Target, a DUF7352 domain-containing protein from unclassified Caudoviricetes (possibly a single domain of it): MSQSVWKYPLLVIDEQVIEVPEGAEPLKVEMQNGELCLWMLVDTDVSFCHKKVLVFGTGHRIEDPLDRSDYVDSFMMHGGALVFHVFVTENH

Starting binder, a 119-residue nanobody (VHH): EVQLVESGGGLVQPGGSLRLSCAASGFTFSDYTMSWVRQAPGKGLEWVATISSDGGTADYVDSVKGRFTISRDNAKKSLYLQMNSLRAEDTAVYYCAKYGPGFGSHVYRGQGTLVTVSS

Structure prediction before any mutation:
């Protein structure tokens, strides 16, 4: 096992799939220099898998049930006028 | 310098097919996950499909499942999107996107290729 913290830049969109080391643990979501980023604690010695990144605005209906344990963090846009919530889930 | 050049867009009737290509340079193509994203006129970006670095796993947004196929040729440093049974709502500029692992990388995309589905 060789641990590291990796940064995954993301598009600001409702749904996307990223490739991460198996067992990667989400740590934080934040806007950095205008870019949405996800930091993960990873084991650099393992194979990769796909994870789905989902983004919902506060108050938006979530149609498919989500596991609360998949919640990572929130981020803001436009000086706090918009708040979004990020889940990282298994890609089925 | 990372460069991504999309091609293969055009005008097609509903129910038709197109094959998009993306030529990649400036990075070790076979090390990276690649995606297609699209932007309809006046709308935001939408994720379409993602393929693993070795090409073994592909994932799609629900609206295109069964109609679109993402593929890659690592020897030619090329990414493809086969689009079948096209619908008017598929009209968009299509971009290939390079997602980086952590290291301060940016999500890179090219200039895009326009697909217009109209009768």

The site comprised target strand residues W6 to P9, E15 to E19, E35, H50 and K52, along with loop residues L10, L11, I13 and N91. Numbering is sequential along each chain and follows no antibody scheme. All structures and effects here were computed, and none was confirmed by experiment. Each mutant was made from the best design so far and compared with it.

The first mutant carried Y99R in CDR3, where the tyrosine lay against target L11 and I18 and hydrogen-bonded to Q16. It ranked far lower than the start. No reliable pose emerged, probably because a flexible, charged arginine was a poor substitute for a ring on this nonpolar patch.

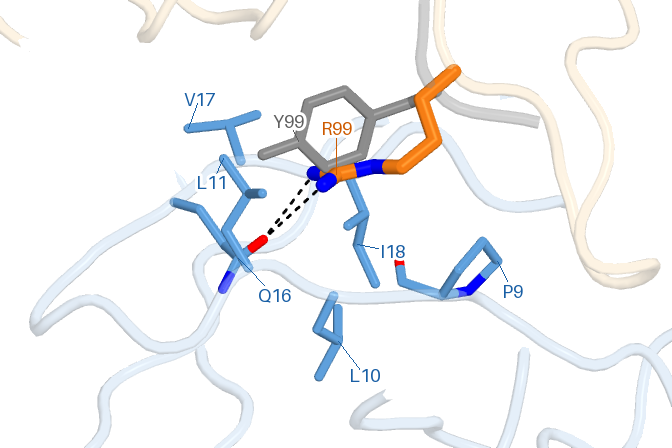
Y99R near target L11, Q16 and I18, with the old side chain in gray, the new one in orange and target residues in blue. In every panel, a dashed line is a polar contact in that particular model; the text follows the consensus of the predictions, so the two can differ.

G100F put a ring on the next CDR3 residue, a glycine that only grazed target P9. The predicted effect was strongly negative. The binder could not be placed with confidence, which suggested that the loop needed glycine's small size or backbone freedom.

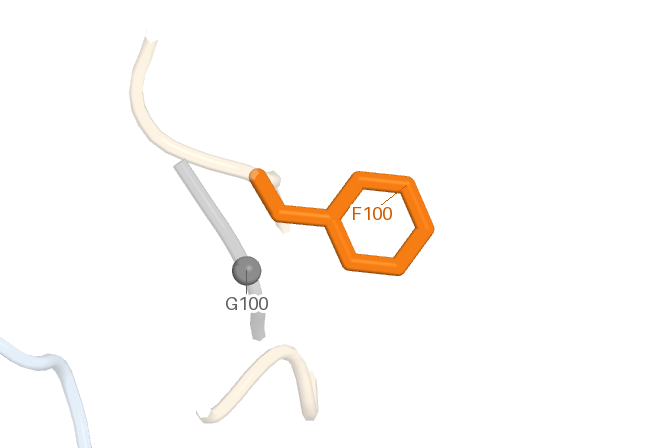
G100F, with no target residue near enough to be drawn.

S53N and T57F were made together in CDR2, where S53 had brushed target E19 and T57 had rested on target H50. This mutant ranked far higher and became the best design so far. N53 made no lasting contact, while F57 stayed on H50. The hydrogen bond to H50 passed from binder D59 to binder T33, D59 gained a salt bridge with target K52, and binder H106 lost its hydrogen bond to target E35. A phenyl ring may have covered the histidine better than threonine did, although neither mutation was tested alone.

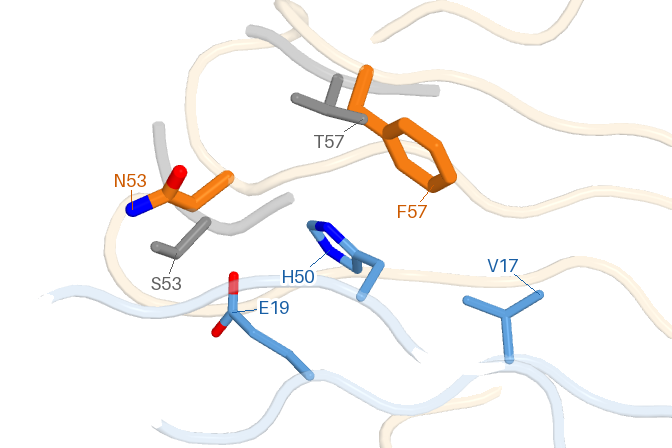
T57F and S53N with target V17, E19 and H50.

The next mutant combined T33I in CDR1 with S105T in CDR3. T33 had hydrogen-bonded to target E19 and H50, while S105 had lightly touched target K7, P9 and E35. The pair was predicted to be very harmful, and it gave no dependable pose. Isoleucine lacks the hydroxyl that threonine offered its polar partners, but the added branch at 105 could also have been responsible.

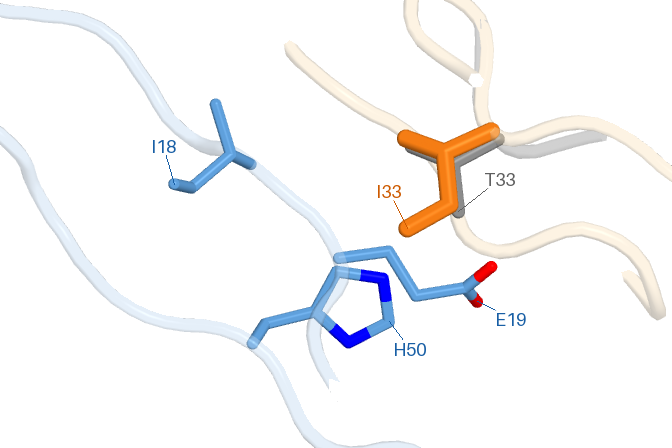
T33I, overlaid on the earlier design's pose, with target I18, E19 and H50.

S105R changed only the serine that skimmed target K7, P9 and E35. It ranked far lower, and the binder's placement became uncertain. Arginine might in principle have paired with E35, but there may have been too little room for so long a side chain.

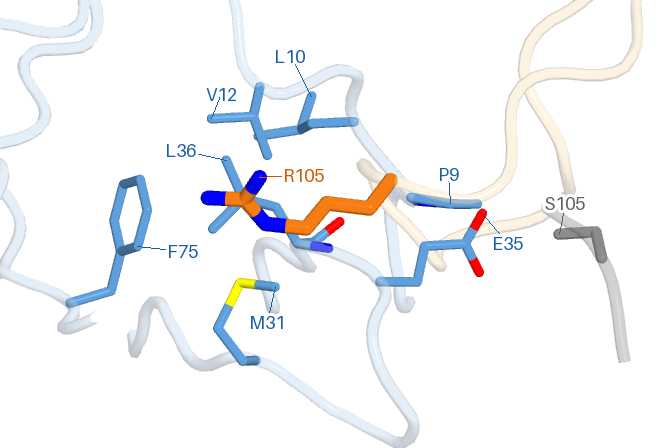
S105R, overlaid on the earlier design's pose, with target P9, L10, M31 and E35.

S105L gave the same lightly contacting position a nonpolar side chain. This mutation was predicted to be strongly deleterious, again with no settled pose. That charged and nonpolar replacements fared alike pointed to size as the likely limit.

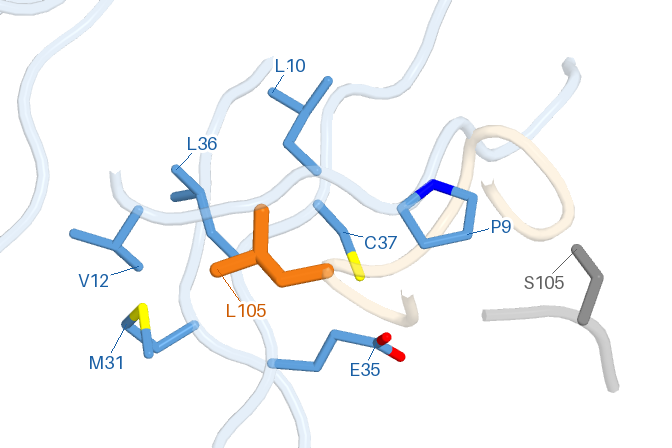
S105L, overlaid on the earlier design's pose, with target P9, L10, E35 and L36.

Further along CDR3, H106S was paired with V107L. H106 had leaned on target E35, and V107 had sat against target P9, L10 and L11 while its backbone hydrogen-bonded to E35. The predicted effect was large and negative. The complex could not be modelled reliably; serine may have given up the packing on E35, or leucine may have overfilled the valine's space.

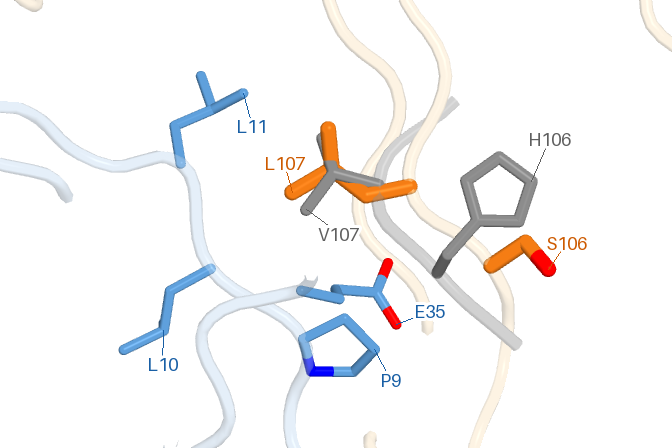
V107L and H106S with target P9, L10, L11 and E35.

D31S removed a negative charge from CDR1, at a residue in only marginal contact with target E19. The mutant ranked far lower. S31 had no consistent partner on the target, and the contacts did not explain so large a drop.

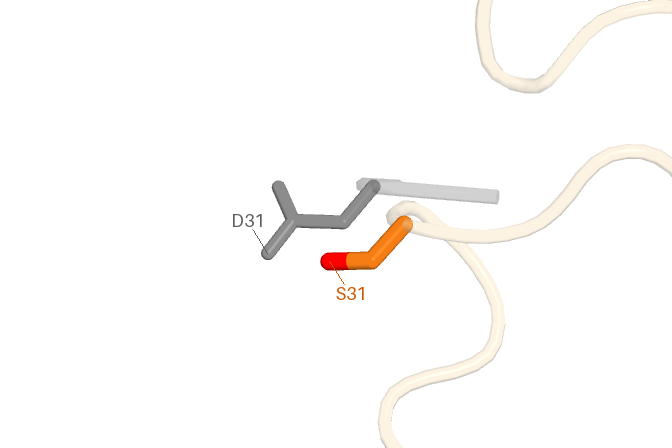
D31S, with no target residue within drawing distance.

F57D replaced the CDR2 ring that lay on target H50 with a short acid. It was predicted to be very harmful and left the binder without a convincing pose. Although aspartate can pair with histidine, this result suggested that broad packing mattered more here.

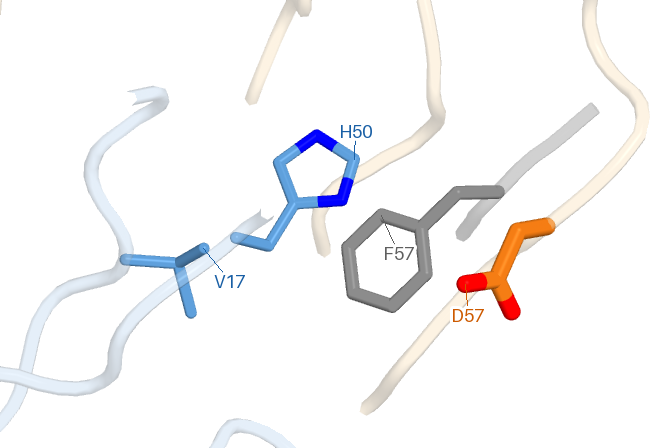
F57D with target V17 and H50.

Y99W enlarged the CDR3 aromatic that contacted target L10, L11, Q16 and I18 and hydrogen-bonded to Q16. The predicted effect was strongly negative, and no pose could be trusted. Tryptophan is bulkier and has no hydroxyl, so the position seemed to require tyrosine's particular shape and polarity.

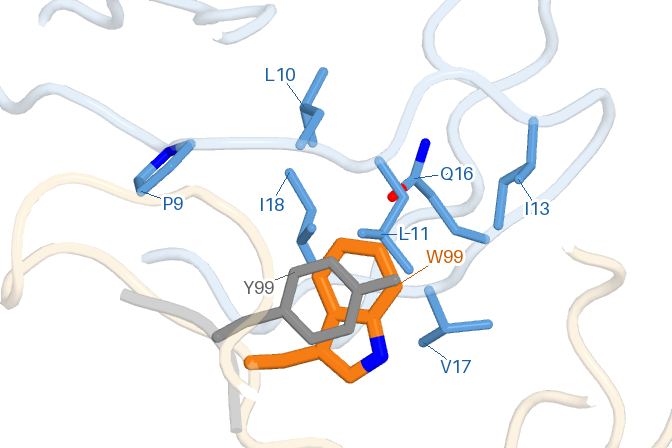
Y99W, overlaid on the earlier design's pose, with target L10, L11, Q16 and I18.

F57Q and G100I altered both the ring on target H50 and the glycine at the edge of target Y8 and P9. Together they ranked far lower, with no well-defined complex. Either could have been the cause, since single mutations at both positions had already been predicted to be harmful.

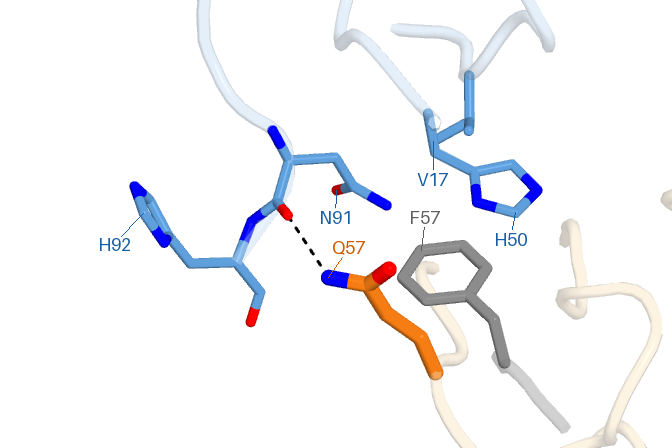
F57Q with target V17, H50, N91 and H92.

S52N and D59S both lay in CDR2, where S52 had just reached target H50 and D59 had formed the salt bridge with target K52. The combination was predicted to be highly deleterious. N52 packed against H50, S59 hydrogen-bonded to target N91, and binder H106 regained its hydrogen bond to target E35. However, the salt bridge was gone, as was the contact of framework V37 with target L11. The new contacts apparently did not repay these losses, though the two mutations could not be judged separately.

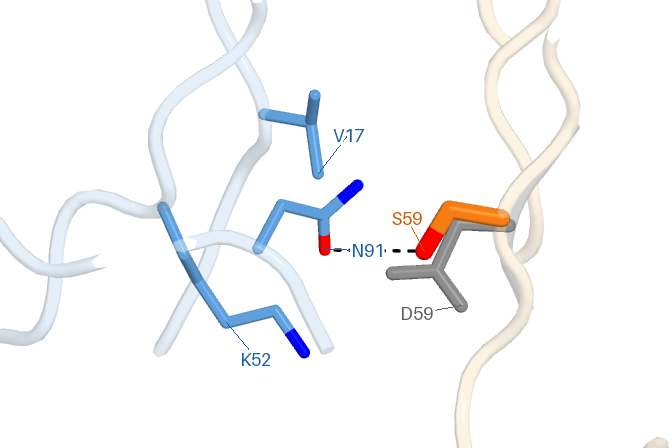
D59S with target V17, K52 and N91.

F103E put an acid in place of a CDR3 phenylalanine that had no stable contact with the target. It was predicted to be helpful and was carried forward, joining S53N and T57F. E103 made only glancing contact with target K7 and Q32. A negative charge near the lysine may have suited this spot better than an unused hydrophobic ring, but no salt bridge was seen.

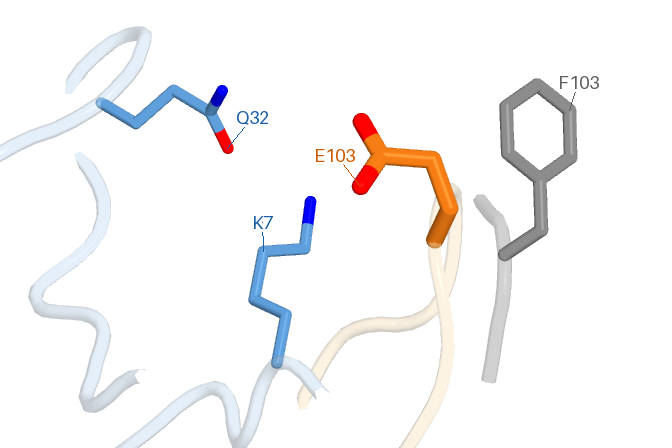
F103E with target K7 and Q32.

T33S trimmed the CDR1 threonine that hydrogen-bonded to target E19 and H50, and N53S restored the starting serine where asparagine had found no regular partner. The mutant ranked higher and became the best design so far. S33 still packed against E19 but lost the hydrogen bonds, while S53 bonded to E19 through both backbone and side chain. The two smaller residues may have let CDR2 settle against the glutamate, though their separate contributions were unknown.

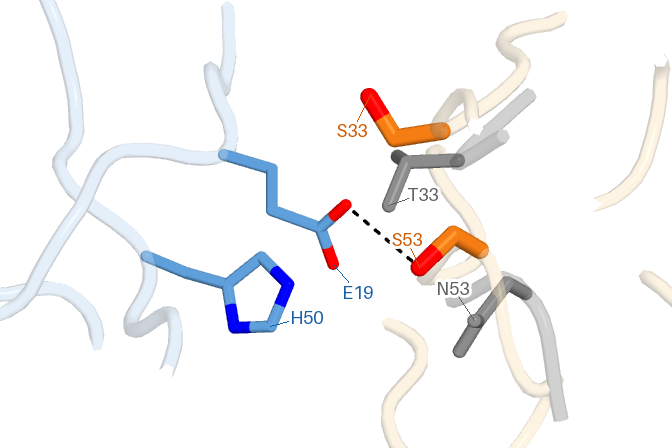
T33S and N53S with target E19 and H50.

F57I and Y99L exchanged two aromatics for aliphatic residues. F57 had covered target H50 and N91, and Y99 had spanned target L10, L11, Q16 and I18. The predicted effect was sharply negative. I57 kept only H50, and L99 held no steady contact. Binder D59 traded its salt bridge with target K52 for contacts with V17 and H50, and binder T50 gained a hydrogen bond to the backbone of target V17. Losing the tyrosine's packing and its bond to Q16 was a plausible cause, but F57I may have contributed.

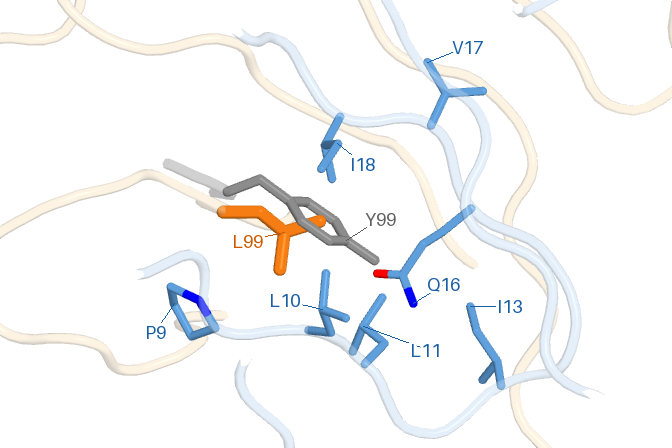
Y99L with target L10, L11, Q16 and I18.

S53L and G100P replaced the serine bonded to target E19 and the glycine in faint contact with target K7, Y8 and P9. This mutant ranked far lower and yielded no reliable pose. Leucine cannot make serine's side-chain hydrogen bond, and proline restricts the backbone, so either could have disturbed the fit.

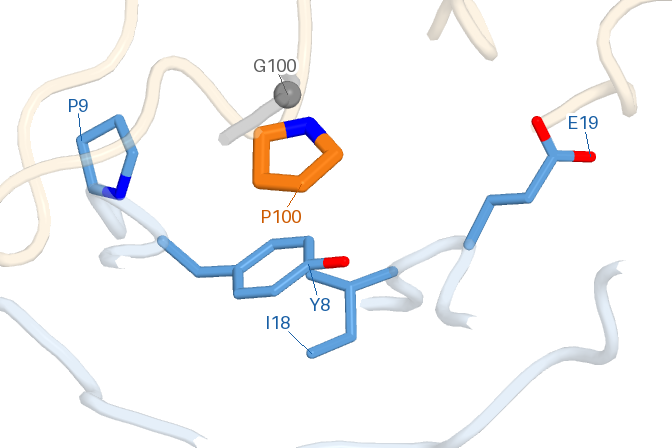
G100P, overlaid on the earlier design's pose, with target Y8, P9, I18 and E19.

The best design overall differed from the start by T33S, T57F and F103E, with position 53 back at serine. It ranked far higher than the start, and its interface was predicted with confidence.

Its sequence: EVQLVESGGGLVQPGGSLRLSCAASGFTFSDYSMSWVRQAPGKGLEWVATISSDGGFADYVDSVKGRFTISRDNAKKSLYLQMNSLRAEDTAVYYCAKYGPGEGSHVYRGQGTLVTVSS

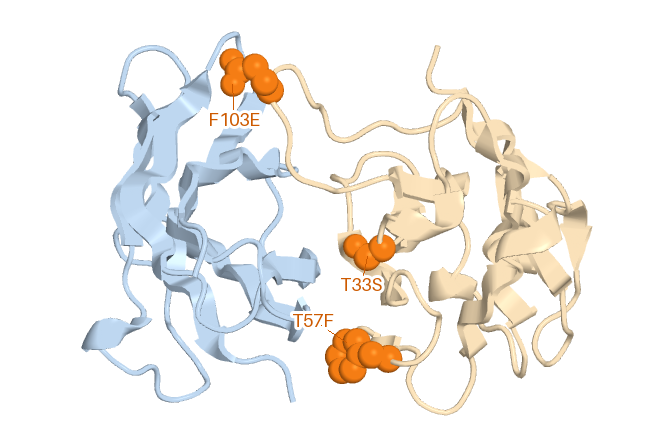
The whole final complex, with the target in pale blue, the binder in pale orange and the side chains that differ from the start as orange spheres.

Against this target, the predictions favored a CDR3 that covered the nonpolar patch of P9, L10, L11 and I18 with a tyrosine at 99, which also hydrogen-bonded to Q16, and a valine at 107. Around them, binder P101 lay on target W6 and Y8, G102 paired backbone to backbone with target K7, and H106 engaged target E35. The loop ranked best with glycine at 100, a small serine at 105, and glutamate in preference to phenylalanine at 103.

On the rest of the site, the predictions favored an aromatic ring at binder position 57 against target H50, an acid at 59 facing target K52, and small hydroxyl side chains at 33 and 53 around target E19. Binder W47 and T50 packed against target V17 but were never varied. The changes to avoid, by these predictions, were added bulk at 100 or 105, any of the tested replacements for Y99, and loss of the ring at 57. D31 was also worth keeping: like G100 and S105, it showed that a residue with little target contact was not necessarily free to change.